User: The target is the UPF0102 protein DNU06_03615 from Bacteroidota: MANHNEIGKKGEEIAKKYLLDKGYKVLACNYRFKHLEIDIICEKDCHLIIVEVKTRQSSYLAGPEDTVSKTKQKGIIKCANAYIIEHEIDMETRFDIIAIILNTNEKSIVHIEDAFYPLR

The starting nanobody is: ELQLVESGGGLVQAGGSLTVSCAASGRPLSVFVVGWSRQAPGKERELVAVIFLDGKILYADTVKGRFTISRDNAKNTLYLQMNSLKPEDTAMYYCAAVSGLLDSKLYWGQGTQVTVSG

A model of the two together, with the target as the first chain:
């Protein structure tokens, strides 16, 4: 039985491979600036794509586990702006969620494009 | 359009201090996420300090406690006060601004060179 850290790391590996297989160019994994972090940063079709990976073992609780709280969204947006400045990105930004169910019976991937937007 | 011009770079001895400035024109800096990045020869650019739209400030660990970012809205100017300078702080320093809104448009200047000797 894997612990929660091991499940999360495996989920991020699955998400990275999924994105590569779909033609995304992975630019960074586990990007951090201070307390701010992003699971995966990638590029496709002239978009900078910020990916939050949600991994769980049960398919029955699809509600809150499939969303990203407003507080987490604000942190991700700040981290994306830090990355944009650091790496001189001049592309429109998109925020995605990849939800993964991973247990002994199931490995499934749901990719939610444009899952949330920066506030004005 | 927003234009950014850095100044104030130069040669300074290790342990010394220097302030670099970024004068903005065309639009007020207060509506942007603003920051400083730097690039040493042969190295990747790294973020040094940032002021977010809500006013929160974050520093790279490599400069925390030594550098201070500030913004003067009346002069439309961003500053980086650098104290206790080390040879590894030698780099081209760039001012940057990003709207942080839907278009994510990035503005940056030409940079100002800071060289720390000794």
């Amino acid at each position: 039985m894997a612990n929660h850290n091991e499940i999360g790391k495996k989920g991020e590996e699955i998400a990275k491979k999924y994105l590569l297989d779909k033609g995304y160019k992975v630019l960074a994994c586990n990007y951090r600036f201070k307390h701010l972090e992003i699971d995966i940063i990638c590029e496709k079709d002239c978009h900078l794509i910020i990916v939050e990976v949600k991994t769980r073992q049960s398919s029955y609780l699809a509600g809150p586990e499939d969303t990203v709280s407003k507080t987490k969204q604000k942190g991700i947006i700040k981290c994306a702006n830090a990355y944009i400045i650091e790496h001189e990105i001049d592309m429109e930004t998109r925020f995605d969620i990849i939800a993964i169910i991973l247990n002994t019976n199931e490995k499934s991937i749901v990719h939610i494009e444009d899952a949330f937007y920066p506030l004005r | 359009e927003l234009q950014l011009v850095e100044s104030g770079g130069g040669l300074v001895q290790a342990g010394g201090s220097l302030t670099v400035s970024c004068a903005a024109s065309g639009r007020p800096l207060s509506v942007f996420v603003v920051g400083w990045s730097r690039q040493a020869p042969g190295k990747e650019r790294e973020l040094v300090a940032v002021i977010f739209l809500d006013g929160k400030i974050l520093y790279a660990d490599t400069v925390k406690g030594r550098f201070t970012i500030s913004r003067d809205n009346a002069k439309n100017t961003l500053y980086l006060q650098m104290n206790s300078l080390k040879p590894e702080d030698t780099a081209m320093y760039y001012c940057a601004a990003v709207s942080g809104l839907l278009d994510s448009k990035l503005y940056w200047g030409q940079g100002t060179q800071v060289t720390v000797s000794g």

How does it sit on the target?

Advisor: All structures and outcomes here come from computational prediction, not measurement. Numbering is sequential along each chain, not by an antibody scheme.

The nanobody's CDR2 covers target Phe33 through Leu36 and reaches Lys78 on a helix. Its CDR3 lies further along that helix, around Ile84 and Ile85. From its framework, Leu47 touches both patches, while Arg45 and Asp61 form salt bridges with target Glu88 and Lys34, respectively.

User: Call the best design so far the parent. What does Val33→Phe + Tyr59→Glu do to the nanobody?

Advisor: It scores below the parent. Val33 in CDR1 rests against target Asn81, and Tyr59 in CDR2 grazes target Phe33 and Lys34. The variant has no reliable pose, so the added bulk and the added charge both remain possible causes.

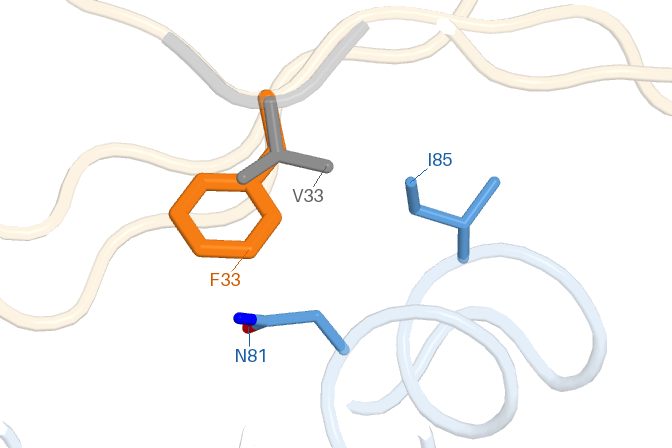
Val33→Phe on the parent's pose near target Asn81 and Ile85, with the old side chain gray, the new one orange and target residues blue. Dashes in these pictures mark polar contacts in a single prediction; a bond that most other predictions lack is treated as absent in the text.

User: What about Phe52→Gly?

Advisor: This is a predicted loss. The CDR2 ring lies against target Leu36 and Lys78. Glycine presumably gives up that nonpolar packing, although the variant's placement is uncertain.

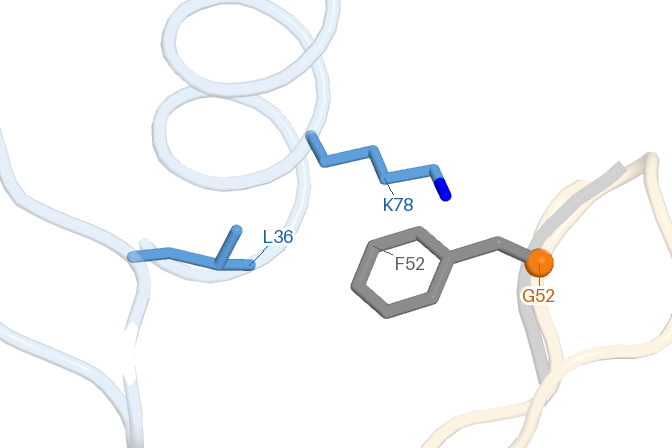
Phe52→Gly on the parent's pose, beside target Leu36 and Lys78.

User: And Phe52→Tyr?

Advisor: The modelled interface deteriorates, and no clear pose emerges. Tyrosine keeps the ring but adds a hydroxyl, which may be hard to accommodate beside target Leu36 and Lys78.

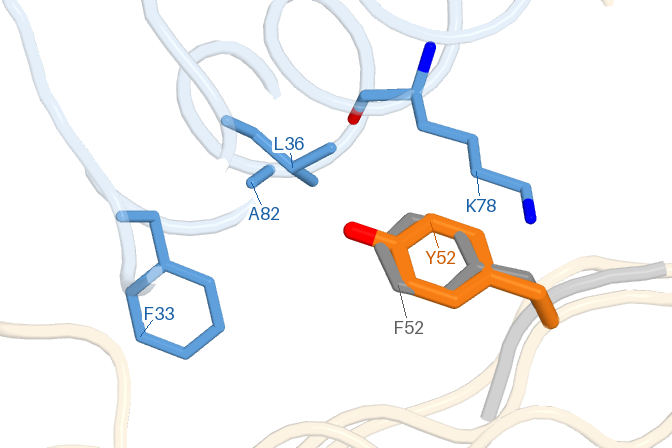
Phe52→Tyr on the parent's pose, among target Phe33, Leu36, Lys78 and Ala82.

User: How does Leu58→Trp + Leu101→Gly fare?

Advisor: It is less likely to bind, by the model. Leu58 in CDR2 fits against target Phe33 through Leu36, whereas Leu101 in CDR3 only brushes target Leu119. Tryptophan might crowd its site, or glycine loosen its loop, but the new contacts are unresolved.

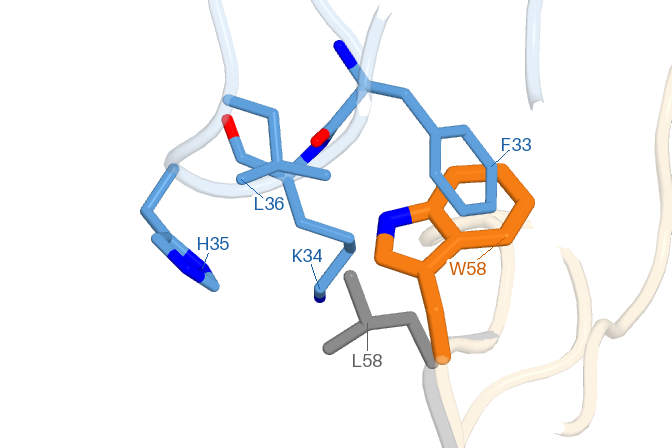
Leu58→Trp on the parent's pose, against target Phe33 through Leu36.

User: What happens with Lys56→Leu?

Advisor: It gives a large predicted gain and becomes the parent. Lys56 in CDR2 hardly reaches target His35 and Lys78, while leucine settles against Lys78. The replacement probably removes repulsion between positive charges and offers a nonpolar surface to the hydrocarbon stem of the target's lysine.

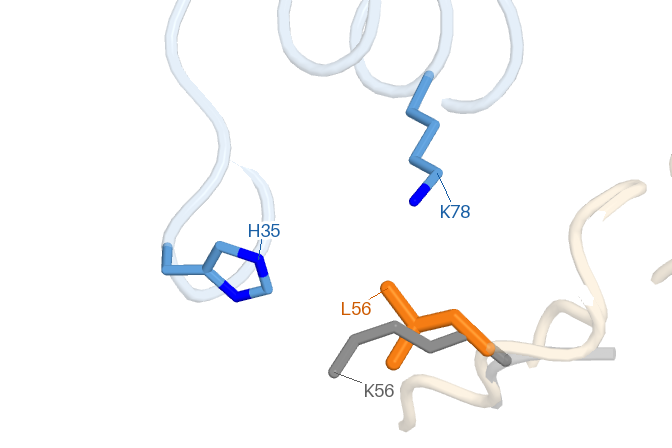
Lys56→Leu beside target His35 and Lys78.

User: With Leu56 carried forward, what does Asp54→Tyr + Leu106→Ile do?

Advisor: It scores far below the new parent. Asp54 in CDR2 forms a salt bridge with target Lys78, and Leu106 in CDR3 lies against target Ile84, Ile85 and Glu88. Tyrosine lacks the charge and isoleucine branches differently. Either could matter, and the variant cannot be placed reliably.

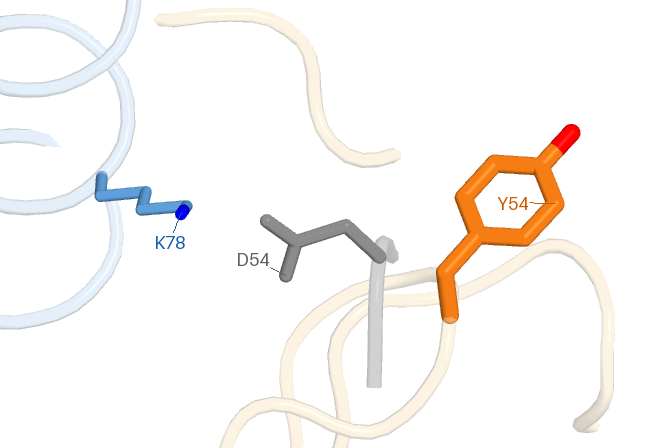
Asp54→Tyr on the parent's pose, near target Lys78.

User: And Val33→Ser + Asp54→Trp?

Advisor: The pair is predicted to be strongly deleterious. Serine offers target Asn81 less nonpolar surface than valine, and tryptophan cannot keep the salt bridge to target Lys78. Without a trustworthy pose, both explanations are tentative.

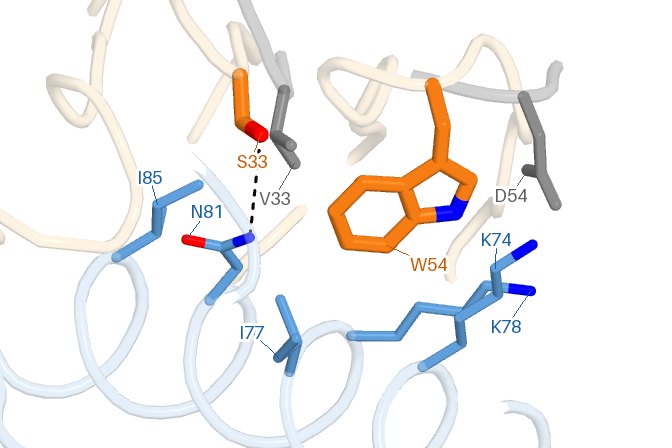
Val33→Ser + Asp54→Trp with target Lys74, Ile77, Lys78, Asn81 and Ile85.

User: What comes of Phe32→Tyr + Val98→Asp?

Advisor: The result is a large predicted loss. Phe32 in CDR1 has no consistent target contact, but Val98 in CDR3 sits on target Ile84 and Ile85. Burying a carboxylate there would plausibly be costly, though the pose is uncertain and this step does not isolate that replacement.

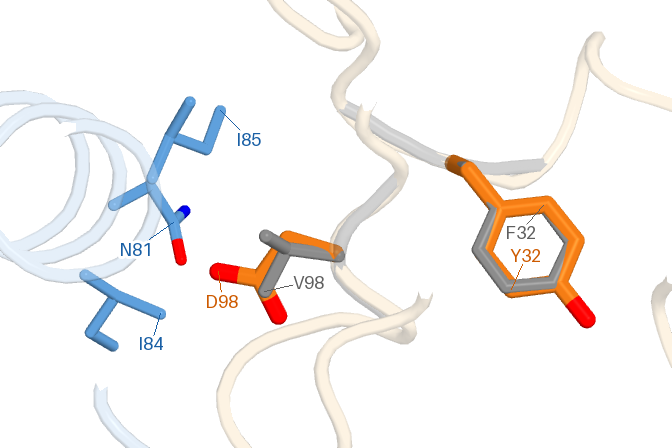
Phe32→Tyr + Val98→Asp on the parent's pose, with target Asn81, Ile84 and Ile85.

User: How about Ala96→Phe + Leu106→Val?

Advisor: The modelled interface deteriorates sharply. Both CDR3 residues touch target Ile85 in the parent. Phenylalanine may overfill alanine's space, and valine may fall short of the helix, but no dependable structure shows this.

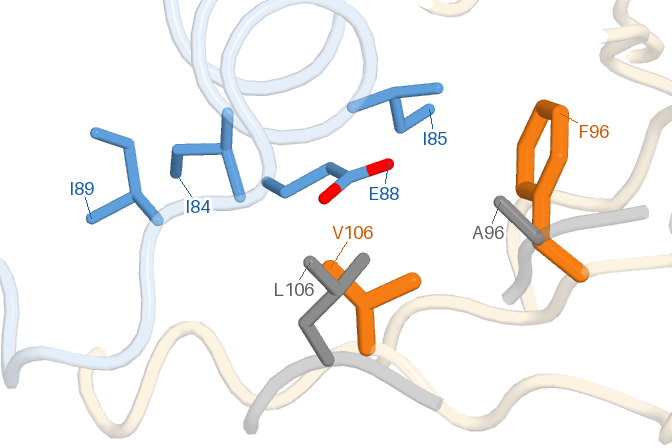
Ala96→Phe + Leu106→Val near target Ile84, Ile85, Glu88 and Ile89.

User: And Ala96→Phe + Leu106→Met?

Advisor: This also scores far below the parent, with no settled pose. A longer, flexible side chain at 106 does not rescue the pair. Crowding of target Ile85 by Phe96 would fit both steps, but each also removes Leu106.

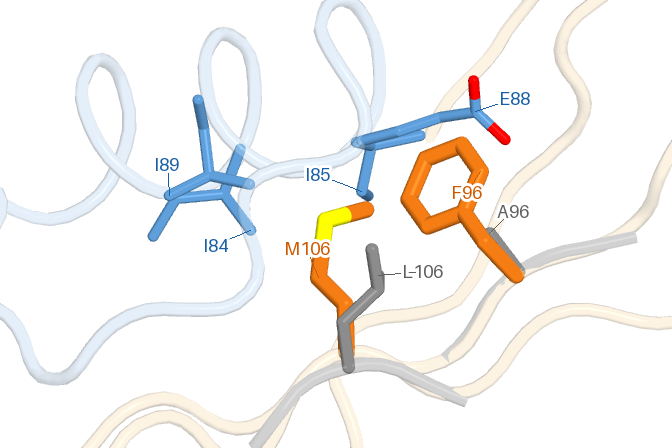
Ala96→Phe + Leu106→Met on the parent's pose, near target Ile84, Ile85, Glu88 and Ile89.

User: What does Leu58→Lys + Leu106→Ile give?

Advisor: The design is much less likely to bind, by the model. Lysine would bring positive charge to where Leu58 meets target Phe33 and Lys34, and isoleucine could disturb the fit against the target helix. The variant's own contacts remain unknown.

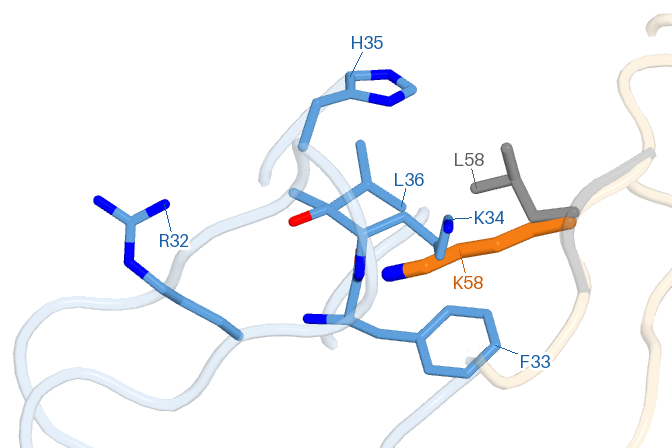
Leu58→Lys on the parent's pose, beside target Arg32 through Leu36.

User: What about Phe52→Trp?

Advisor: It brings a large predicted loss. The bigger ring finds no convincing pose, suggesting that the site by target Leu36 and Lys78 needs a particular shape as well as aromatic character.

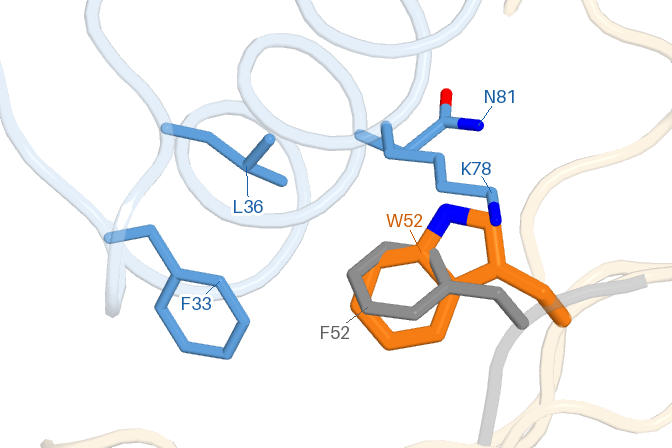
Phe52→Trp among target Phe33, Leu36, Lys78 and Asn81.

User: And Phe52→Glu?

Advisor: It is predicted to be strongly deleterious. Glutamate could in principle pair with target Lys78, but no reliable arrangement appears. Trading the ring for a charge beside nonpolar target Leu36 probably costs too much.

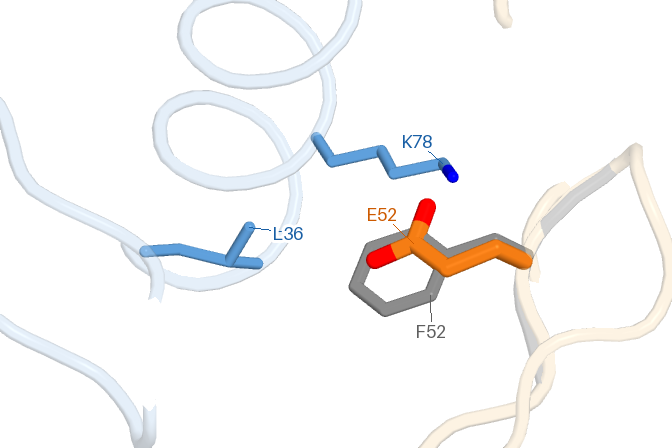
Phe52→Glu on the parent's pose, beside target Leu36 and Lys78.

User: How does Phe52→Tyr + Val98→Asp compare?

Advisor: It scores far below the parent. Both replacements add polarity at nonpolar contacts, one by target Leu36 and the other by Ile84 and Ile85, and the pose is unresolved. Tyr52 alone is unfavorable in the starting design, but its share here is unclear.

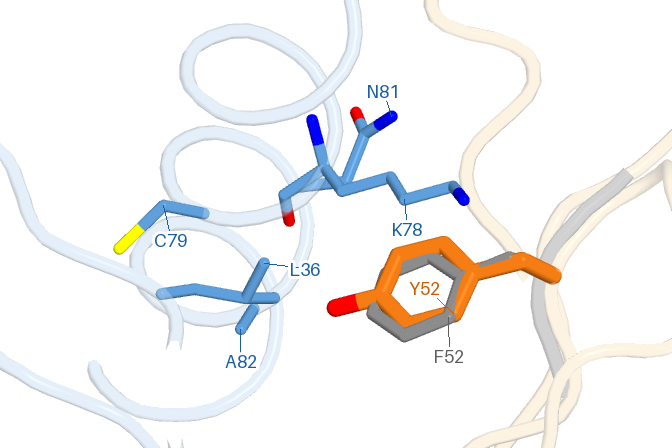
Phe52→Tyr on the parent's pose, with target Leu36, Lys78, Cys79, Asn81 and Ala82.

User: What happens with Phe52→Trp + Leu101→Trp?

Advisor: The modelled interface deteriorates greatly. In this parent, Leu101 leans on target Arg120, and Phe52 on target Leu36 and Lys78. Neither tryptophan can be located with confidence. Trp52 causes a large loss alone, so it may suffice to explain this one.

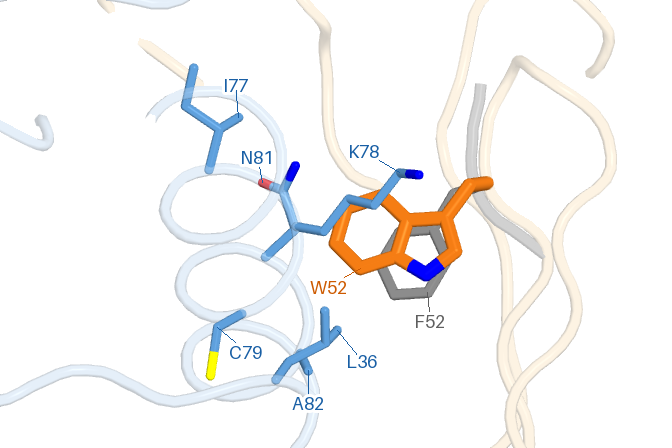
Phe52→Trp on the parent's pose, with target residues including Leu36, Lys78 and Asn81.

User: And Val98→Leu + Leu101→Asp?

Advisor: This step is predicted to be beneficial, and both replacements are kept. Leu98 retains valine's contacts with target Ile84 and Ile85 and also reaches Asn81. Asp101 only skims target Arg120, where leucine rests firmly, and binder Ala96 loses contact with target Ile85. Fuller coverage of the helix may outweigh those losses, and aspartate's charge may suit the nearby arginine, but neither replacement is tested alone.

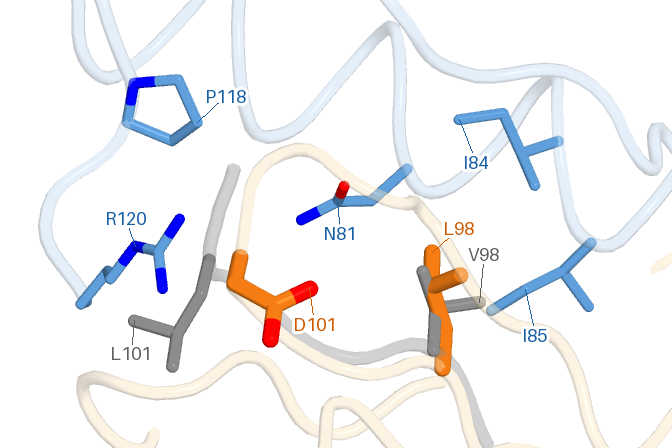
Val98→Leu + Leu101→Asp with target Asn81, Ile84, Ile85, Pro118 and Arg120.

User: Which design is best overall?

Advisor: The one carrying Lys56→Leu + Val98→Leu + Leu101→Asp: ELQLVESGGGLVQAGGSLTVSCAASGRPLSVFVVGWSRQAPGKERELVAVIFLDGLILYADTVKGRFTISRDNAKNTLYLQMNSLKPEDTAMYYCAALSGDLDSKLYWGQGTQVTVSG

It scores far above the start, and its predicted interface is moderately confident. Its contacts also include binder Leu102 against target Tyr117 and Pro118, and framework Trp108 against target Ile85 and Glu88.

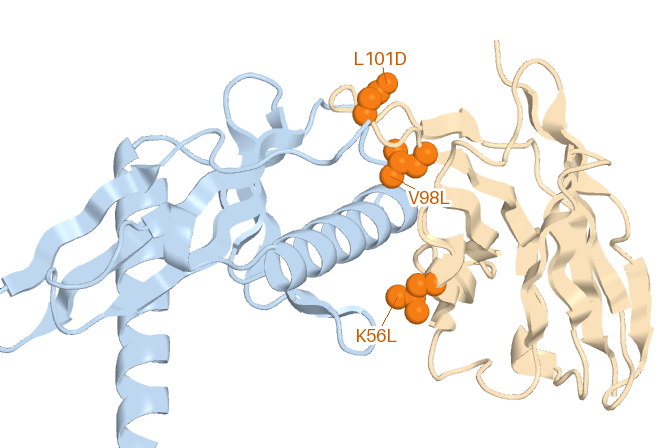
The whole final complex, with the target pale blue, the binder pale orange and side chains that differ from the start as orange spheres.

User: What does this target want from a binder?

Advisor: The predictions favor closely fitted nonpolar side chains flanked by complementary charges. Around target Lys78, that means binder Phe52, Leu56 and a negative Asp54, with Leu58 covering target Phe33 through Leu36. Around target Ile84 and Ile85, it means aliphatic Leu98 and Leu106. Framework Arg45, Leu47 and Asp61 add contacts, though no step varies them.

The clearest preferences are leucine over lysine at binder position 56, and phenylalanine over glycine, tyrosine, tryptophan or glutamate at 52. Less certainly, because the replacements come in pairs, the predictions disfavor aromatics at 54, tryptophan or lysine at 58, bulk at 96, negative charge at 98 and reshaping Leu106.